# Minibinder edits against a type-4 uracil-DNA glycosylase

The target was type-4 uracil-DNA glycosylase from Eubacteriales.

Target sequence: MLKKLDNLYKDIALCTKCPLAADRTNPVRDNGDPEKAAAVLVGEAPGANEVKYGIPFAGEAGKKLSGYLALAGLAREDVYITNVVRCRPTSNGGRRNRTPSREIPSCGDWLNSELAIIRPKTVVTLGNISLKWICGKQYNIGNCHGKLLKAGDMAIIPMYHPAAAIYRRELDELIRAEFQKLGYYLKGNGLC

Starting binder: MTVLERAAREAGTPIYIHDWDDPELKAIGRRLEAARSRRERREIYDALPEDQQAFVSLPFPPLQ

Co-folded model of the target and the binder:
């Protein structure tokens, strides 16, 4: 597993499948330990802080995620964190983060390879982009949060992206409650 | 084909979707917890529809 992931991330670092490669400065790699992780968390894309430090969820949304994980009885080192899109999508001359769009079909295959190597029993999708990539375009976070999707021994647990609570404060309590349920679920399956 | 669709095809199962707080699943969980033996727990589990089996923990290892 770890050697295959190391090789995969070497290939990701050299990727030119989309225009974001031209501005790539620091591949986001510090994901966690996939052999010990209680779950794999899948976000949308790196932002400015993530590319600066080379780690996923390094900004304001990352602080919220750590708080939500604590309600599940988890520290950040207890999970493996990755994204659908590997390079920072930008607008306004590189000044602002942007929601990925055309990058998803080009970049999402890296995530598929990553998940095929890890073979997680539990995947938590964070927001619509990861939900739709992993499960299908017919799924929407507004209808799927608070549900559990099962295929064989794989479980997908859709969650709102932590950044959503920044803009829609009413979501904070909902997301907190759902991460508490995630904690019960993982404990019942002996994963954490 | 998505990650979820591939997992379902490889397992030979449909994709199952349930709420975490489904009262029927909670009642099944209570029945499994109240079972007096591994054999009784396995019998309860085996009688469940496949979609409900997918959401509850398997009982203790199979009896020999």

All structures and binding effects here are computational predictions, not experimental measurements.

## V3I/A11Q/I15V/I17L

V3I/A11Q/I15V/I17L gave a large predicted loss against the starting binder. Binder Val3, in the first helix, had packed against target Leu115, Ile134 and Met154, and Ile17, on the strand, against target Lys147 and Leu149. Binder Ala11 and Ile15 had only grazed the surface. The mutant could not be placed reliably, leaving the cause unclear.

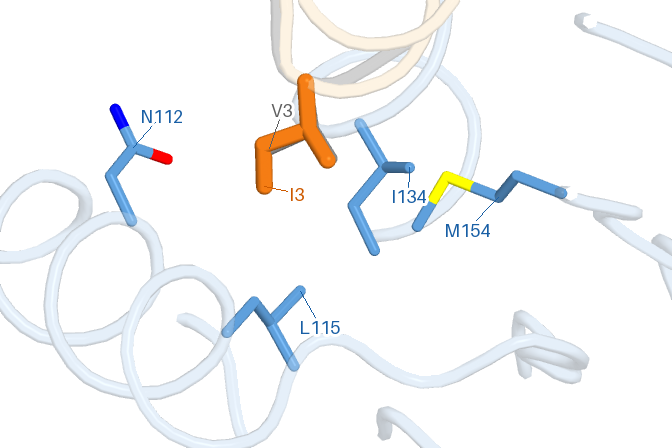
V3I beside target Leu115, Ile134 and Met154, with the old side chain gray, the new one orange and target residues blue. Dashes in these pictures mark polar contacts in a single prediction; some don't hold up in repeat predictions, and the text doesn't count them.

## I15L/Y16W/D21Y

I15L/Y16W/D21Y was predicted to weaken binding greatly and yielded no dependable pose. Binder Tyr16, just after the lightly engaged Ile15, had paired backbones with target Lys150, and Asp21 had formed a salt bridge with target Lys181. Uncharged tyrosine cannot replace that bridge, which may have contributed.

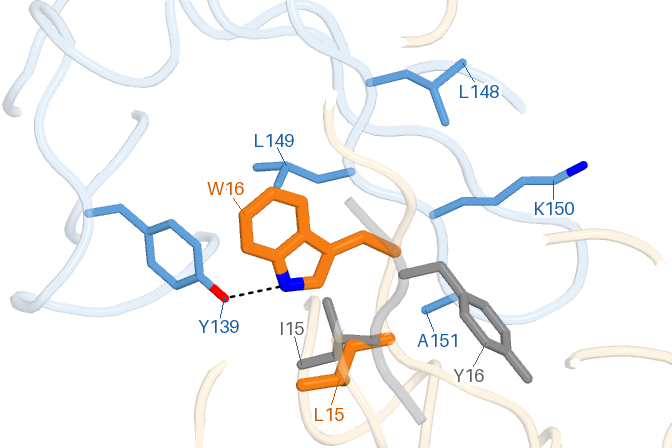
Y16W and I15L near target Tyr139, Leu149 and Lys150.

## H18F/L58F/F60Y

H18F/L58F/F60Y produced a predicted gain and became the current lead. Binder Phe18 kept histidine's backbone hydrogen bond to target Leu148 and added packing against Leu148 and Lys150, contacts that binder Phe55 gave up. A nonpolar ring plausibly suited the leucine and the lysine's hydrocarbon stem. In the binder's last helix, Phe58 brushed target Asn189 and Tyr60 made no lasting contact.

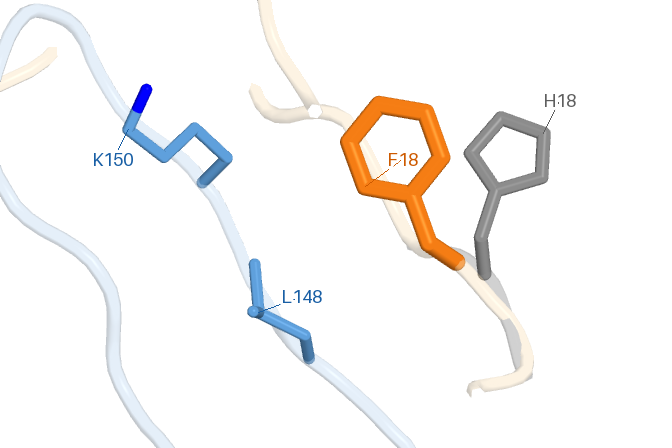
H18F with target Leu148 and Lys150.

## F18Y/A54P/F55L/V56L

A predicted loss followed from F18Y/A54P/F55L/V56L. Binder Tyr18 kept the contacts of Phe18, but Pro54 lost alanine's backbone hydrogen bond to target Lys150, perhaps because proline distorted the last helix. Binder Leu55 and Leu56 held no contacts, and Trp20 lost its backbone bond to target Gly146.

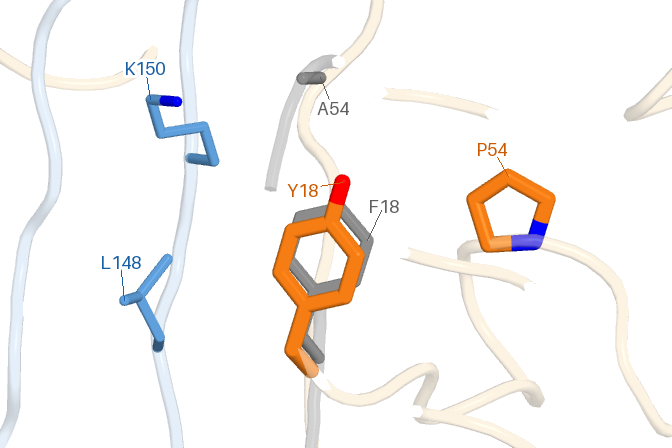
F18Y and A54P near target Leu148 and Lys150.

## V3I/E33R/P59M

V3I/E33R/P59M left predicted binding about unchanged, so the current lead stayed. Binder Ile3 retained valine's contacts and reached target Asn112, Met59 packed against target Tyr185, and Arg33 stayed clear of the interface. The loss of backbone bonds from binder Trp20 and Ala54 may have offset the added packing.

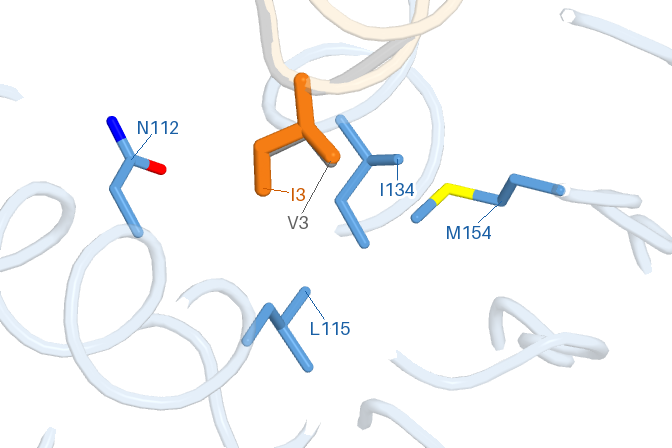
V3I among target Asn112, Leu115, Ile134 and Met154.

## L4M/W20F/A54R/V56I

L4M/W20F/A54R/V56I was predicted to weaken binding. Binder Met4, in the first helix, exchanged target Ala151 for Tyr139 and Ile156. In the loop after the binder's strand, Phe20 gained target Tyr185 but lost Lys147, Leu182 and the backbone bond to Gly146. Binder Arg54 lost the bond to target Lys150, a like-charged neighbour, while Ile56 remained unengaged.

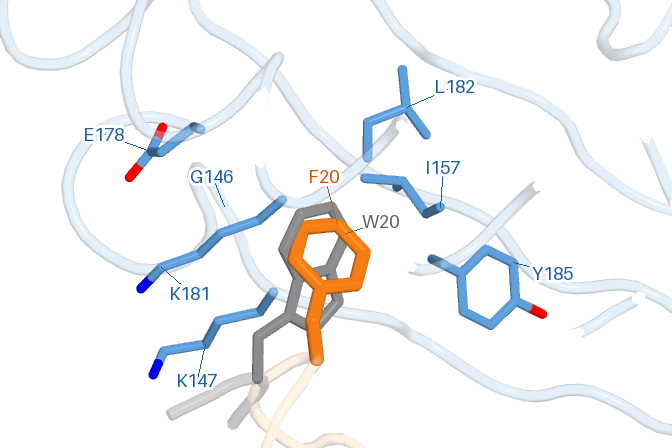
W20F near target Gly146, Ile157, Lys181 and Tyr185.

## T2K/Y16E/P59Q

With T2K/Y16E/P59Q came a predicted loss and a shifted pose. Binder Thr2 had hydrogen-bonded to the backbone of target Ile134 and Cys135, whereas Lys2 only packed against Cys135 and Gly136. The short hydroxyl side chain probably suited this helix end better. Binder Glu16 preserved the backbone pairing with target Lys150, and Gln59 had no stable partner.

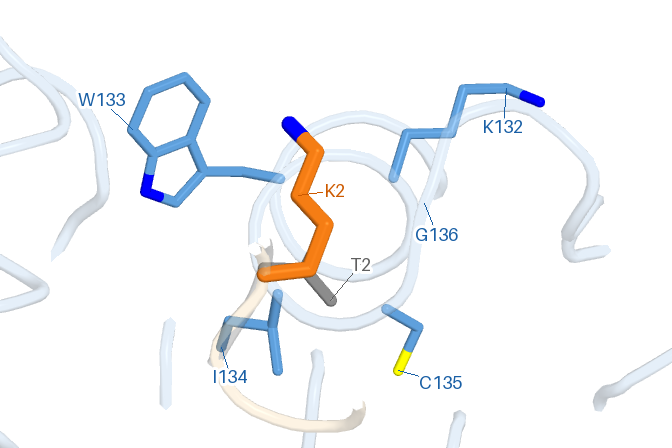
T2K beside target Ile134, Cys135 and Gly136.

## T13M/I15W/W20M

T13M/I15W/W20M brought a large predicted loss, with no trustworthy pose. Binder Thr13, in a loop, had hydrogen-bonded to the backbone of target Gly152, which methionine's side chain cannot readily do. The mutant also added bulk at binder position 15 and removed a ring that had spanned target Leu148, Ile157, Met159 and Leu182. Any of these changes could have mattered.

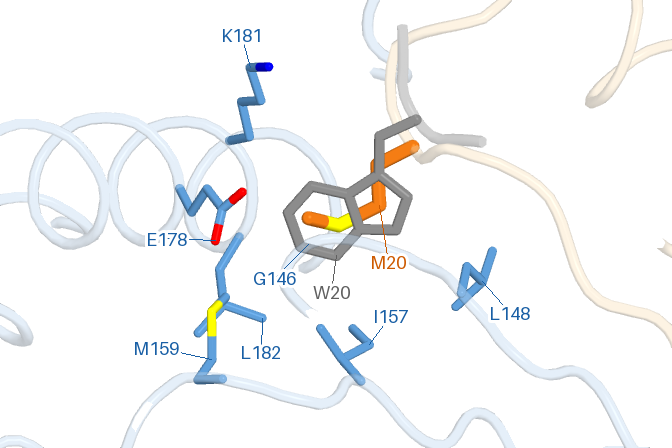
W20M near target Leu148, Ile157, Met159 and Leu182.

## Y16G/W20Y/L32F

Binding was predicted to weaken with Y16G/W20Y/L32F. Binder Tyr20 no longer reached target Met159 and Leu182 or bonded to the Gly146 backbone. Binder Gly16 still paired with target Lys150, although glycine's flexibility may have loosened the strand. Binder position 32 remained outside the interface.

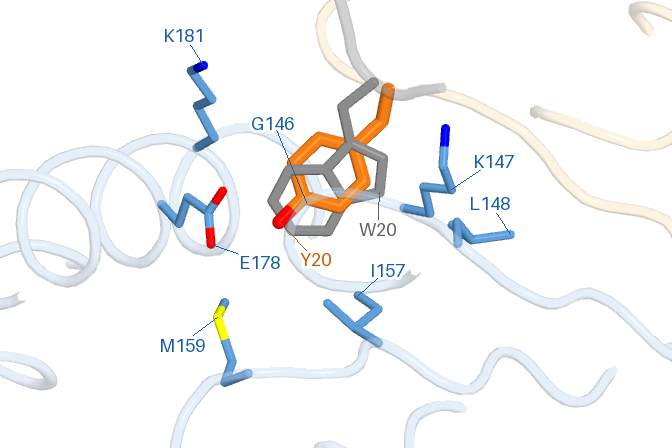
W20Y near target Gly146, Leu148, Ile157 and Met159.

## W20L/E33K/A54S

The predicted loss for W20L/E33K/A54S was large. The edits replaced the binder's broadly packed Trp20, reversed a charge away from the interface, and added a hydroxyl where Ala54 had bonded to target Lys150 through its backbone. No convincing pose emerged to separate their effects.

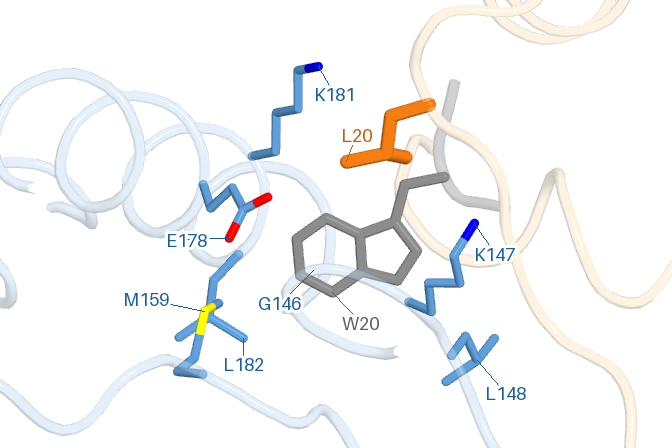
W20L near target Leu148, Met159 and Leu182.

## L4M/A7S/A11I/R41I

L4M/A7S/A11I/R41I was predicted to weaken binding sharply, and its placement was uncertain. Binder Leu4 had packed against target Cys135, Leu149 and Ala151, and Ala7 against target Met154. Flexible methionine and polar serine may have fitted this nonpolar patch less well. Binder Ala11 had been peripheral and Arg41 unengaged.

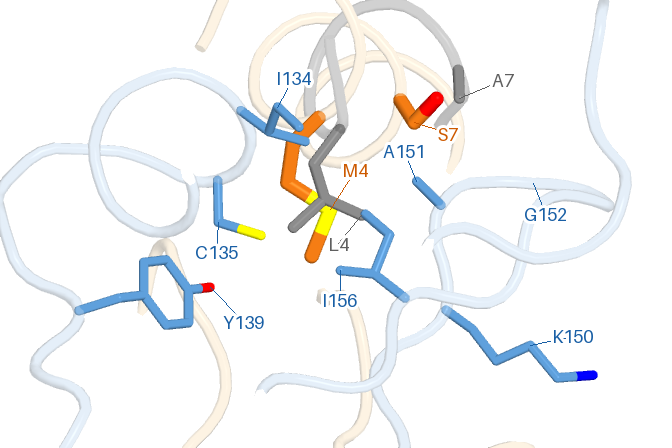
L4M and A7S near target Cys135, Ala151 and Ile156.

## L4I/W20P/E33R/P59M

L4I/W20P/E33R/P59M was predicted to strengthen binding and took over as the current lead. Binder Ile4 kept leucine's contacts and added target Ile156, while Met59 packed against target Tyr185 and Arg33 made no lasting contact. Binder Pro20 touched far less than tryptophan had, packing only against target Lys147 and Tyr185, so contacts alone did not explain the gain. Proline may have stiffened the loop. E33R and P59M had been neutral alongside V3I, which hinted at a role for L4I or W20P without isolating either.

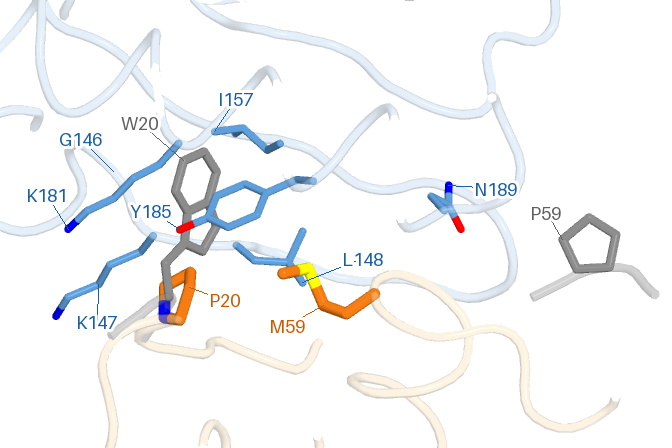
W20P and P59M near target Lys147, Tyr185 and Asn189.

## V3T/A8L/P20A

V3T/A8L/P20A showed a large predicted loss and no reliable pose. Binder Thr3 put a hydroxyl where valine had met target Leu115, Ile134 and Met154, Leu8 added bulk near target Ala151, and Ala20 lacked proline's rigidity. Each was a plausible cost.

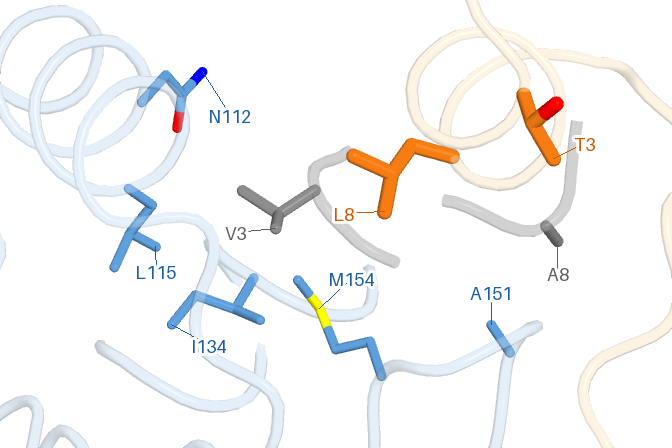
V3T and A8L laid onto the earlier design's pose, near target Leu115, Ile134, Ala151 and Met154.

## V3W/A8L/E10D

For V3W/A8L/E10D, binding was predicted to weaken greatly. Binder Trp3 reached target Asn112 but lost both packing and backbone bonding with Ile134. Binder Leu8 packed against target Ala151, and Asp10 lost a faint contact with target Arg119. The larger side chains may have wedged the first helix away, since binder Thr2, Ile4 and Ala7 each lost a contact too.

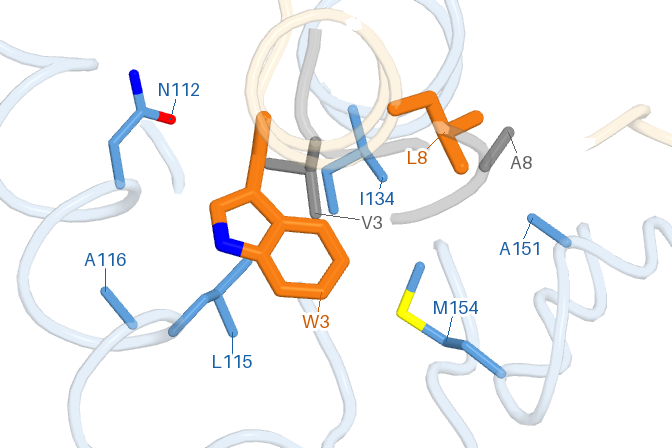
V3W and A8L near target Leu115, Ile134, Ala151 and Met154.

## I4N/E5D/E10Q

I4N/E5D/E10Q led to a large predicted loss and a different pose. Binder Asn4 merely grazed target Asn112, abandoning isoleucine's nonpolar patch and backbone bond, and binder Thr2 lost its hydrogen bonds. Binder Ile15 moved onto target Cys135 and Leu149 instead. The polar amide at position 4 seemed the likeliest cause, as binder Glu5 and Glu10 had made only marginal contacts.

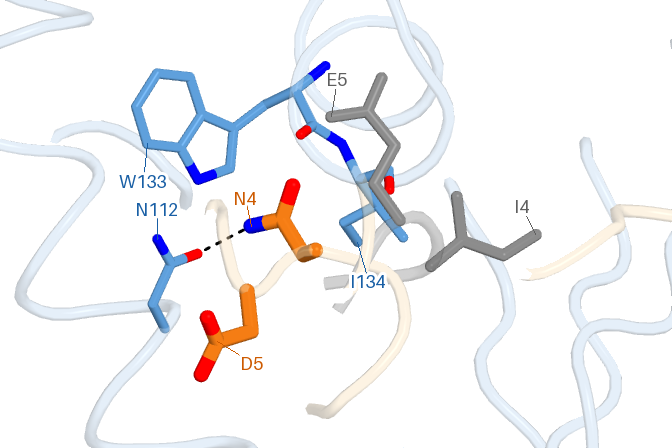
I4N and E5D, with the old binder laid onto the new pose, near target Asn112, Trp133 and Ile134.

## A54S/P61R/Q64L

A54S/P61R/Q64L gave a predicted gain, making this mutant the current lead. Binder Ser54 lightly touched target Lys150 and Gly152, and Leu64 had no stable contact. Binder Arg61 gave up proline's packing against target Asn189 and sat near the like-charged target Lys121. These contacts did not explain the gain, though new packing elsewhere may have helped: binder Phe18 against target Lys150, and binder Pro62 against target Gly188.

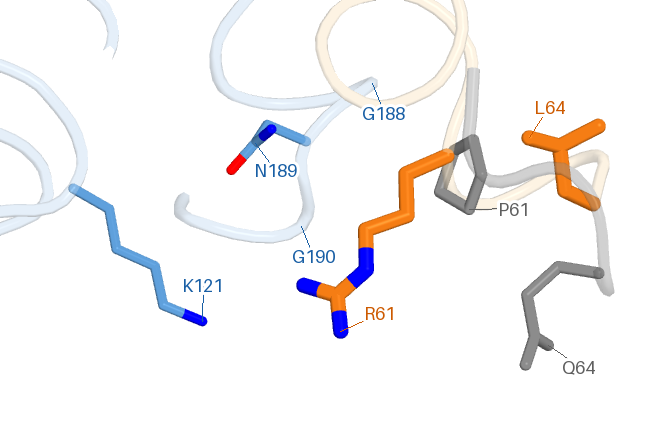
P61R and Q64L near target Lys121, Gly188 and Asn189.

## A8Q/A11N/D19M/D21W

A8Q/A11N/D19M/D21W was predicted to weaken binding severely, and no credible pose was found. Two binder alanines that had skimmed target Ala151 and Gly152 became larger and polar. The mutant also removed acidic binder residues near target Lys147 and Lys181, including the Asp21 salt bridge, a plausible contributor to the loss.

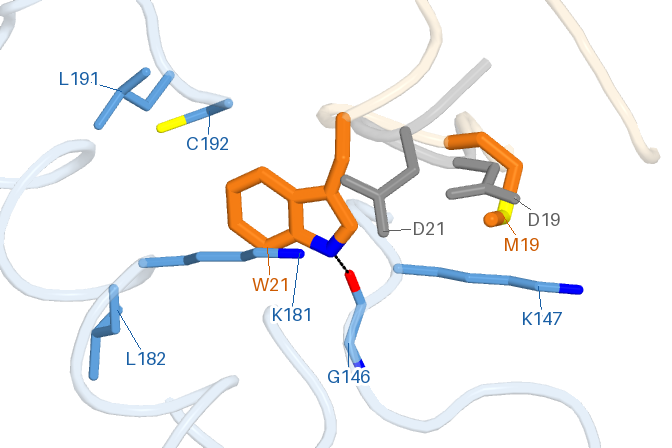
D21W and D19M near target Lys147 and Lys181.

## What the predictions favor

The best design carried H18F/L58F/F60Y, L4I/W20P/E33R/P59M and A54S/P61R/Q64L. It showed a large predicted gain over the start and a confidently modelled interface.

Final binder: MTVIERAAREAGTPIYIFDPDDPELKAIGRRLRAARSRRERREIYDALPEDQQSFVSFMYRPLL

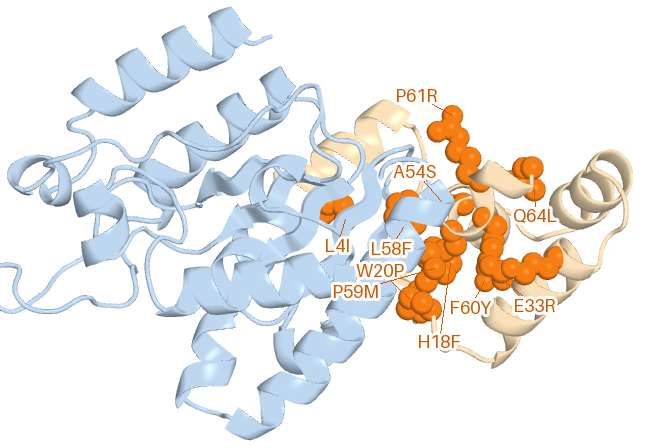
The final complex, with the target pale blue, the binder pale orange and side chains that differ from the start as orange spheres.

Because edits always came in groups, preferences at single positions were inferences. Around the binder's first helix, the predictions favored Thr2 hydrogen-bonding to the backbone of target Ile134 and Cys135. They also favored compact nonpolar side chains against target Leu115, Ile134, Leu149, Met154 and Ile156: valine or isoleucine at binder position 3, isoleucine at 4 and alanine at 7.

Along the target's strand, the favored arrangement had binder Thr13 bonded to target Gly152, and binder Tyr16 and Phe18 pairing backbones with target Lys150 and Leu148. Binder Ile17 and Phe18 supplied nonpolar packing. In the following binder loop, only tryptophan and proline at position 20 appeared in leads, and Asp21 provided a negative charge for target Lys181.

In the final model, the binder's last helix added large nonpolar side chains. Phe58 spread across target Leu148, Lys150, Ala155, Ile157, Tyr185 and Asn189, while Met59 packed against target Tyr185. Binder Arg33 also hydrogen-bonded to target Tyr184.

The changes to avoid, judging by the predicted losses they accompanied, were polar residues at binder positions 3, 4 and 7, tryptophan at 3, larger side chains at 8 and 11, and removal of the polar anchors Thr2, Thr13 and Asp21.